# Mutating a minibinder against a Methanosarcinaceae HTH-type transcriptional regulator

The starting design was an 85-residue helical minibinder that lay with its second and third helices against a largely helical target, an HTH-type transcriptional regulator from Methanosarcinaceae. All structures and outcomes here were predictions from a structural model, unverified by experiment.

Target sequence: MNDIEKKIIDIGHEIFKGYGVDDATAQILSILNFESNEISMEELAERTGYSLASISLKIKNIEIFWSIKRIHKSGSRKTYLYMEKNLLDAFAIQIRNGFETELNIAKMKITPLIEEYKSEVTTQEQKTKLHTYENYLSEINKFEELIQQIYDQINRLKKNQV

Starting binder sequence: GEEEERERRRKIEELIEEGERVLEEFKELVRRKGGRVTPEEKAAAKRAMRRLFLEAADYVPSDNGDLLLELAHPFVKLMAQIVAL

Here is the predicted structure of the unmutated complex.
Amino acid sequence: MNDIEKKIIDIGHEIFKGYGVDDATAQILSILNFESNEISMEELAERTGYSLASISLKIKNIEIFWSIKRIHKSGSRKTYLYMEKNLLDAFAIQIRNGFETELNIAKMKITPLIEEYKSEVTTQEQKTKLHTYENYLSEINKFEELIQQIYDQINRLKKNQV
Amino acid sequence: GEEEERERRRKIEELIEEGERVLEEFKELVRRKGGRVTPEEKAAAKRAMRRLFLEAADYVPSDNGDLLLELAHPFVKLMAQIVAL
């Protein structure tokens, strides 16, 4: 590996450590950030010195938050990884995926169940549970509104990048 | 005026500090369980962080998108750490 390329990855390692993540995660993020092409999990393991199992577990934990795509190539059993590189798009995706992904699934699956439960409630204990469930939906809606406000502000910054 | 702005920033800082405590509690849980936290335990930490972020945002004036992004950054950093654990 070229000496300049190594220096760049080392600086990126320091940058990603600034998020407070563990050393291995920061190293993986730096390599993916500065790699122009997709890179296999096996190559990540070789370059970092971590086991393939350790790399796979860490990618599973962080891939949605950091917009790491899994790519399968014809004729290969290897999983390749590619990380989104536009910084403003990455920040918007981090906010959406880090705070919204769980909420979207819960809202789509839970909302119809809460409406069905509402039609069946008869006891005071059930009324209290219904209130808890409805408050959960209200929190989801408020958080989605917050995410949209942040996304709109990010988009204003992108317009000013002319 | 200036006093209201300073009070808003103080409230936001208090909520960011509470977010740091949520993260430290989750780290302690991870350490205590040898890294074997359940998806439900991780989701609970994420929910706690989400509630603090939403509460902090209530102190941001609707016309101050720059402050909104400023407060979002520390919460993104805190969430990045929960996610990675």

Binder helix 2 rested on the target's Phe99, Phe143 and Leu146, with salt bridges to Glu102 and Glu139. Helix 3 ran from the target's Gln153 and Leu157, across Phe91 and Phe65, to Tyr19 and the loop after it. Each trial mutated the parent, meaning the best binder up to that point.

## Trial 1: tryptophan in place of Leu54

Leu54, in binder helix 2, packed against the target's Lys142, Phe143 and Leu146 and was changed to tryptophan. What followed for predicted binding was a large impairment. The variant had no reliable pose, so its contacts were unknown. The indole was probably too bulky for a space that fitted leucine.

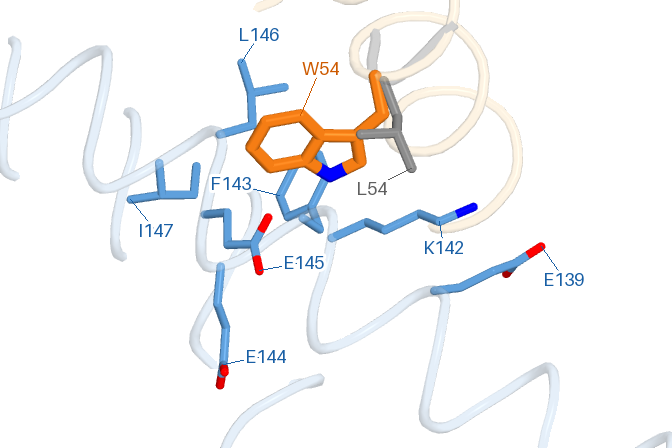
Tryptophan at 54 overlaid on the parent's pose near target Lys142, Phe143 and Leu146, with the old side chain gray, the new one orange and target residues blue. Throughout, dashed lines are the polar contacts of just the one model drawn; only those that persist from model to model count as bonds in the text.

## Trial 2: tyrosine in place of Phe53, methionine in place of Leu69 and Ala84

Phe53, in helix 2, sat against the target's Phe99, Phe143, Leu146 and Ile150. In helix 3, Leu69 met target Gln153 and Leu157, and Ala84 met Val21. The three mutations together probably impaired binding severely. The model could not place the binder with confidence. Burying a tyrosine hydroxyl among hydrophobic side chains may have been costly, but either methionine could also have contributed.

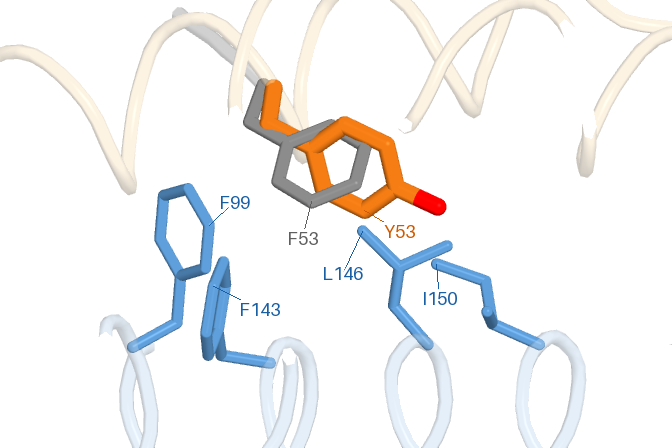
Tyrosine at 53 overlaid on the parent's pose among target Phe99, Phe143, Leu146 and Ile150.

## Trial 3: valine in place of Phe53

Phe53 alone was changed, putting valine against the same hydrophobic patch. This form was predicted to grip the target about as tightly as the parent, which was retained. Valine reached only the target's Phe143, suggesting that the aromatic ring and its wider contacts were dispensable.

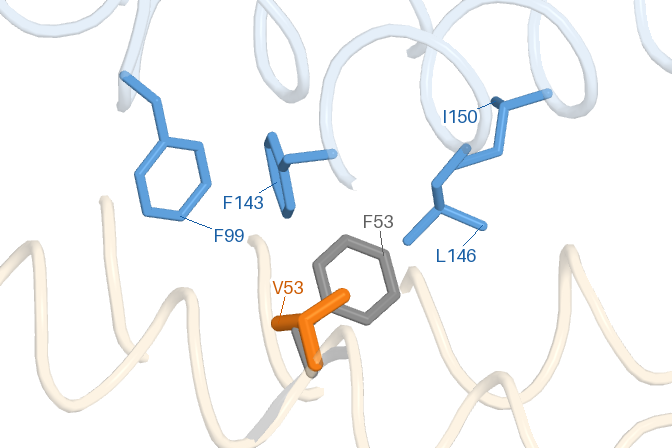
Valine at 53 with target Phe99, Phe143, Leu146 and Ile150.

## Trial 4: lysine in place of Gln81

Gln81, late in helix 3, hydrogen-bonded to the backbone of target Tyr19 and packed against Tyr19 and Gly20. With lysine there, the modelled complex appeared less stable than the parent's. Its pose was uncertain. A longer, charged side chain may have been unable to reproduce the neutral amide's fit to the backbone.

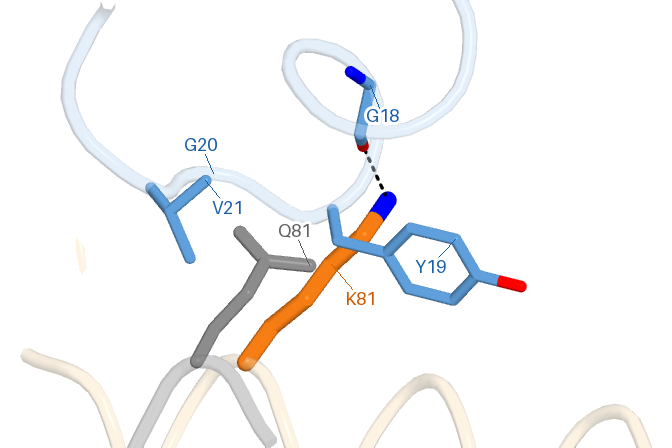
Lysine at 81 beside target Gly18, Tyr19, Gly20 and Val21.

## Trial 5: leucine in place of Ala57

Ala57, in helix 2, lay against the target's Leu146. The predicted interface with leucine in its place was worse than the parent's. No dependable pose emerged. The helices probably came too close here to admit a larger side chain.

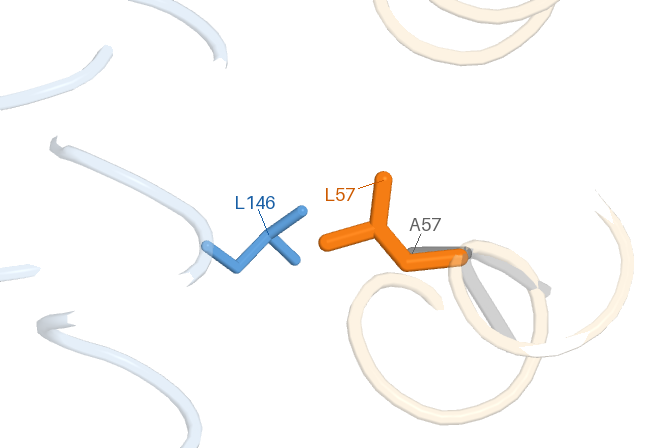
Leucine at 57 overlaid on the parent's pose next to target Leu146.

## Trial 6: methionine in place of Phe75

Phe75, in helix 3, only grazed the target's Phe99 and was changed to methionine. The model showed no net effect on binding, and the parent stayed. Methionine touched Phe99 just as lightly, so either hydrophobic residue seemed adequate for this marginal contact.

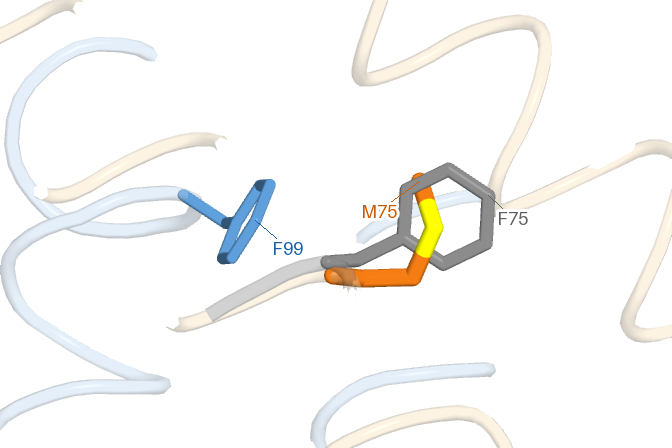
Methionine at 75 near target Phe99.

## Trial 7: asparagine in place of Asp66, proline in place of Ala72

Both positions lay in helix 3, where Asp66 hydrogen-bonded to the target's Gln153 and Ala72 brushed Phe91 and Ile150. The pair brought a probable impairment of binding. The model settled on no clear pose. Proline lacks a backbone amide hydrogen and may have distorted the helix, though its effect could not be separated from the loss of the aspartate's charge.

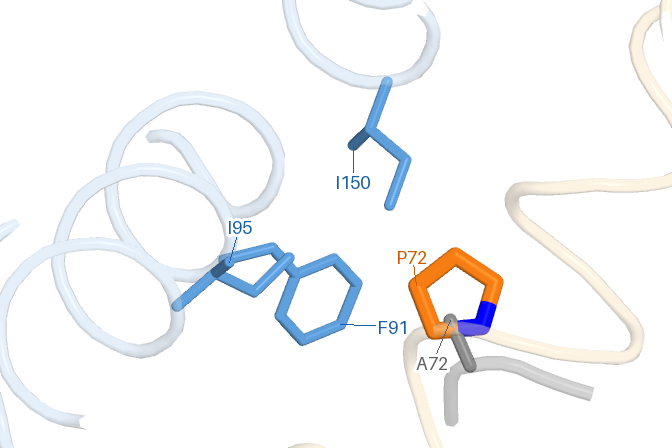
Proline at 72 near target Phe91, Ile95 and Ile150.

## Trial 8: phenylalanine in place of Gln81

Gln81, the binder's link to the backbone of target Tyr19, became phenylalanine. This form was predicted to grip the target far less tightly than the parent. It could not be positioned reliably. The ring offered no equivalent hydrogen bond and added bulk beside the target's loop. Together with the lysine result, this suggested a specific preference for glutamine.

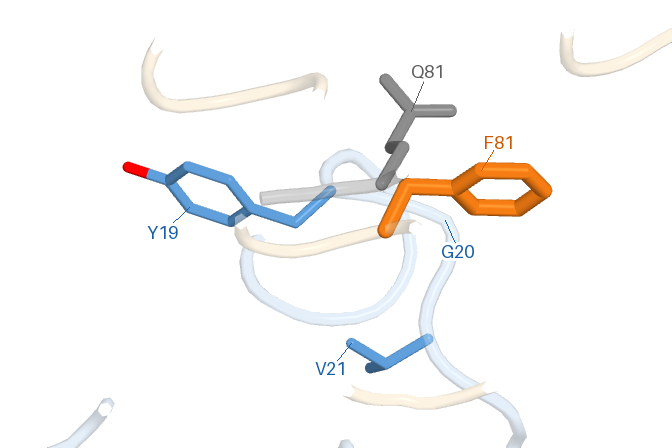
Phenylalanine at 81 beside target Tyr19, Gly20 and Val21.

## Trial 9: aspartate in place of Ala43

Ala43, in helix 2, made only glancing contact with the target's Glu102. Carrying aspartate there, the modelled complex appeared about as stable as the parent's, and the mutation was not kept. The new carboxylate sat near the like charge of Glu102, while binder Arg50 gained packing on target Phe99. Any repulsion may have been offset by that packing or softened by solvent.

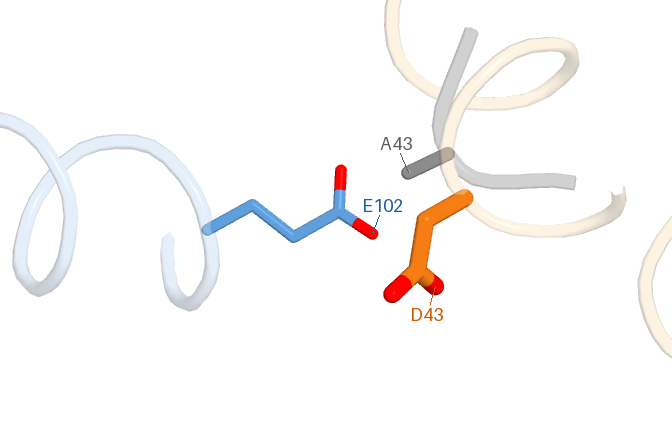
Aspartate at 43 near target Glu102.

## Trial 10: tyrosine in place of Phe53 and Leu85, valine in place of Ala57

Phe53 occupied the patch around target Phe143, Ala57 met Leu146, and the terminal Leu85 skimmed Asn61. The predicted interface of the triple mutant was much worse than the parent's. No trustworthy pose was found. Tyrosine at 53 had also been present in trial 2, and valine enlarged position 57 as leucine had. Both were plausible causes, but none of the three mutations was tested alone.

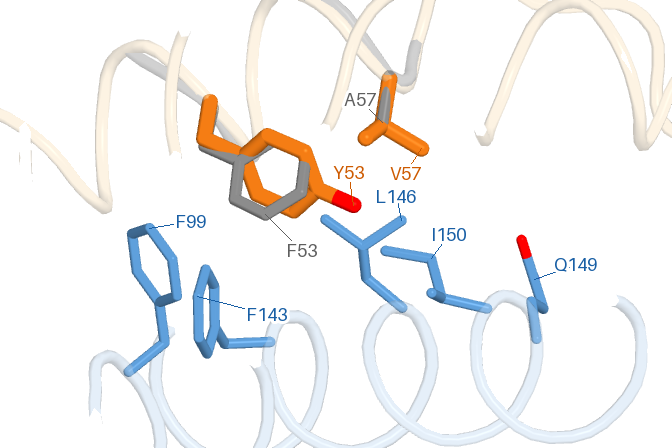
Tyrosine at 53 and valine at 57 overlaid on the parent's pose, with target Phe99, Phe143, Leu146 and Ile150.

## Trial 11: tyrosine in place of Val83

Val83, near the end of helix 3, packed on the target's Phe65 and was changed to tyrosine. Predicted binding was enhanced, and this variant became the parent. Tyrosine kept the Phe65 contact and extended to target Gly98, while binder Arg50 gained packing on Phe99. Glycine leaves an open surface on a helix, which the larger side chain may have helped cover.

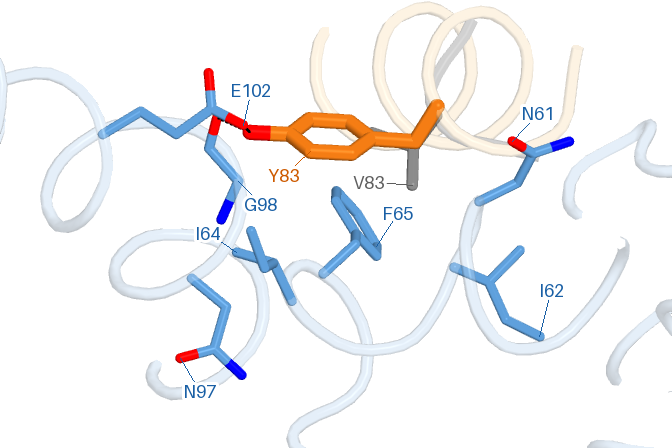
Tyrosine at 83 with target Asn61, Phe65, Gly98 and Glu102.

## Trial 12: serine in place of Asp66 and Leu85, tryptophan in place of Phe75

In the new parent, Asp66, Phe75 and Leu85 had only faint contacts, with the target's Arg156, Phe99 and Asn61 respectively. Changing all three probably impaired binding. The resulting pose was unreliable, and the old contacts explained little. Tryptophan may have crowded a site that accepted methionine, or losing Asp66 may have mattered, as it might have in trial 7.

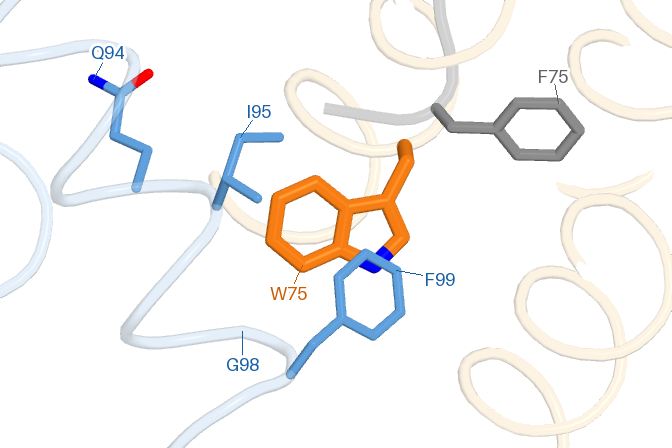
Tryptophan at 75 near target Gln94, Ile95, Gly98 and Phe99.

## Trial 13: leucine in place of Met49, isoleucine in place of Tyr83

Met49, in helix 2, had no consistent contact with the target, while Tyr83 covered target Phe65 and Gly98. The double mutant was predicted to grip more tightly and became the parent. Leu49 also stayed clear of the target, and Ile83 packed only on Phe65. Binder Arg47 gained a salt bridge to Glu139 and Val76 gained packing on Gln94, while Met79 lost its contact with Phe65. The binder may have settled differently, through either mutation. Reaching Gly98 from position 83 was evidently not essential.

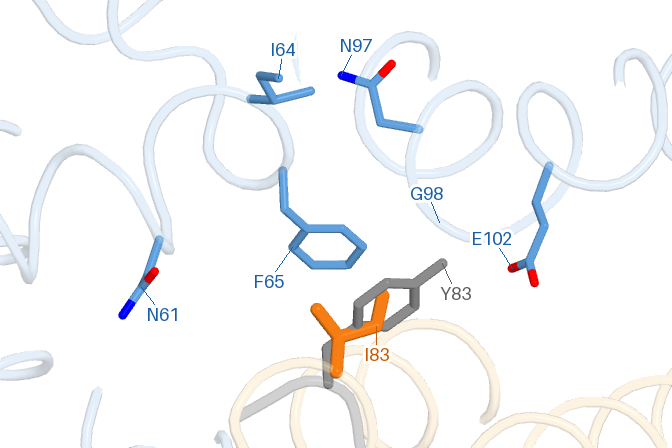
Isoleucine at 83 with target Asn61, Ile64, Phe65 and Gly98.

## Trial 14: valine in place of Ile16, lysine in place of Arg51, leucine in place of Phe53

Ile16, in helix 1, had no regular target contact. Arg51, in helix 2, formed a salt bridge with target Glu139, and Phe53 held its hydrophobic patch. Carrying all three mutations, the modelled complex appeared less stable than the parent's.

Val16 remained off the interface, Lys51 scarcely reached Glu139, and Leu53 kept the patch except for Ile150. Binder Arg47 lost its contacts with Glu139 and Tyr136, although Arg50 gained a salt bridge to Glu102 and Met79 regained Phe65. Since valine had been tolerated at 53, losing both bridges to Glu139 seemed a likelier cause, though this was not isolated.

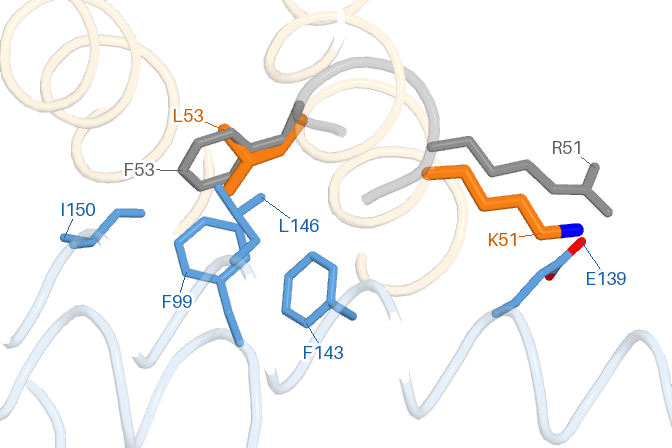
Leucine at 53 and lysine at 51 with target Phe99, Glu139, Phe143 and Leu146.

## Trial 15: alanine in place of Pro74

Pro74 sat within helix 3 and made no lasting contact with the target. The predicted interface with alanine there was better than the parent's, and the mutation was carried forward.

Ala74 did not engage the target either, but its neighbours did: Ala72 packed on Ile150 and His73 on Phe91. Binder Arg50 gained a salt bridge to Glu102, while Arg47 lost Tyr136 and Glu139, and Leu54 lost Leu146. Removing the proline probably let a more regular helix lie closer to the target.

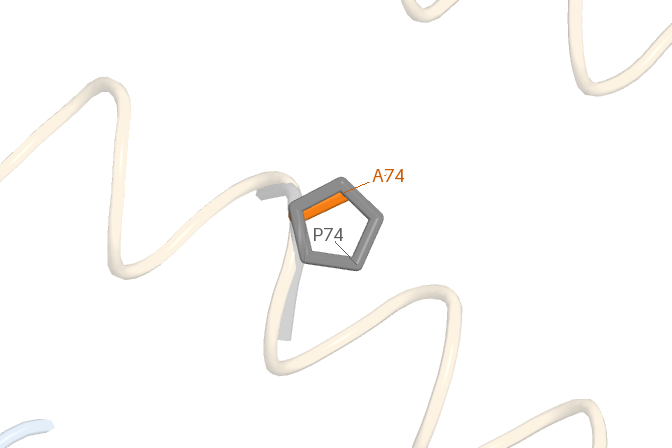
Alanine at 74, with no target residue close enough to be drawn.

## Trial 16: methionine in place of Phe53, glycine in place of Ala57, glutamate in place of Ala84

Phe53 lay in the patch around target Phe143, Ala57 against Leu146 and Ala84 against Val21. All three were changed together. What followed for predicted binding was an enhancement, and the mutations were kept.

Met53 packed on target Phe99 and Phe143, Gly57 hardly met Leu146, and binder Asp66 lost a salt bridge to Arg156. Glu84 packed on target Val21 and Asp22 and hydrogen-bonded to Thr25 and the Asp22 backbone. These bonds may have outweighed the nearby like charge of Asp22, although no mutation could be credited individually.

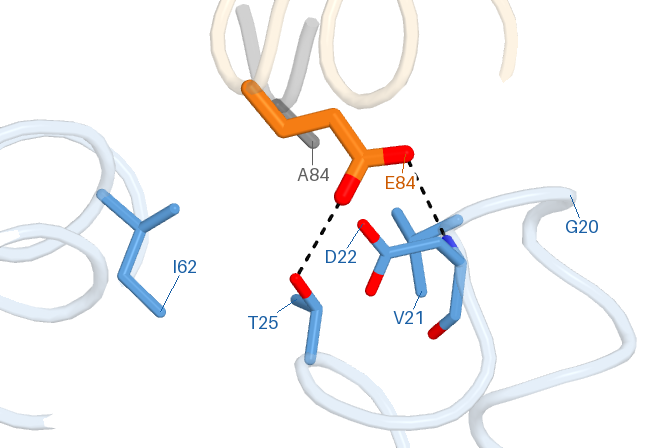
Glutamate at 84 with target Gly20, Val21, Asp22 and Thr25.

## The final design

The trial 16 variant was the best overall, with a confidently modelled interface and predicted binding far better than the starting design's. It carried Leu49, Met53, Gly57, Ala74, Ile83 and Glu84.

Final binder sequence: GEEEERERRRKIEELIEEGERVLEEFKELVRRKGGRVTPEEKAAAKRALRRLMLEAGDYVPSDNGDLLLELAHAFVKLMAQIIEL

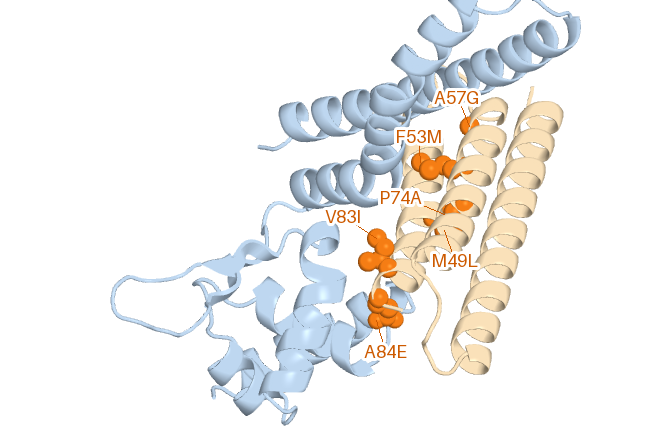
The whole final complex, with the target pale blue, the binder pale orange and side chains that differ from the start as orange spheres.

## What the target wants from a binder

The predictions favored a hydrophobic core on helix 3. Binder Val76, Met79, Ala80 and Ile83 covered the target's Phe65 and its surroundings, Ala72 and His73 met Phe91, and Leu68 and Leu69 covered the stretch from Gln149 to Leu157. Many of these were never varied alone. Position 83 did well with tyrosine or isoleucine, and 74 did better with alanine than proline.

On helix 2, the model favored leucine at 54, a small residue at 57 and a nonpolar one at 53, facing target Phe99, Phe143 and Leu146. At the edges, binder Lys46 and Arg50 paired with target Glu102, while Gln81 and Glu84 supplied hydrogen bonds around target Tyr19, Asp22 and Thr25.

The predictions disfavored tryptophan at 54, leucine at 57, and lysine or phenylalanine at 81. On evidence from combined mutations only, they also argued against tyrosine at 53, proline at 72 and giving up Arg51.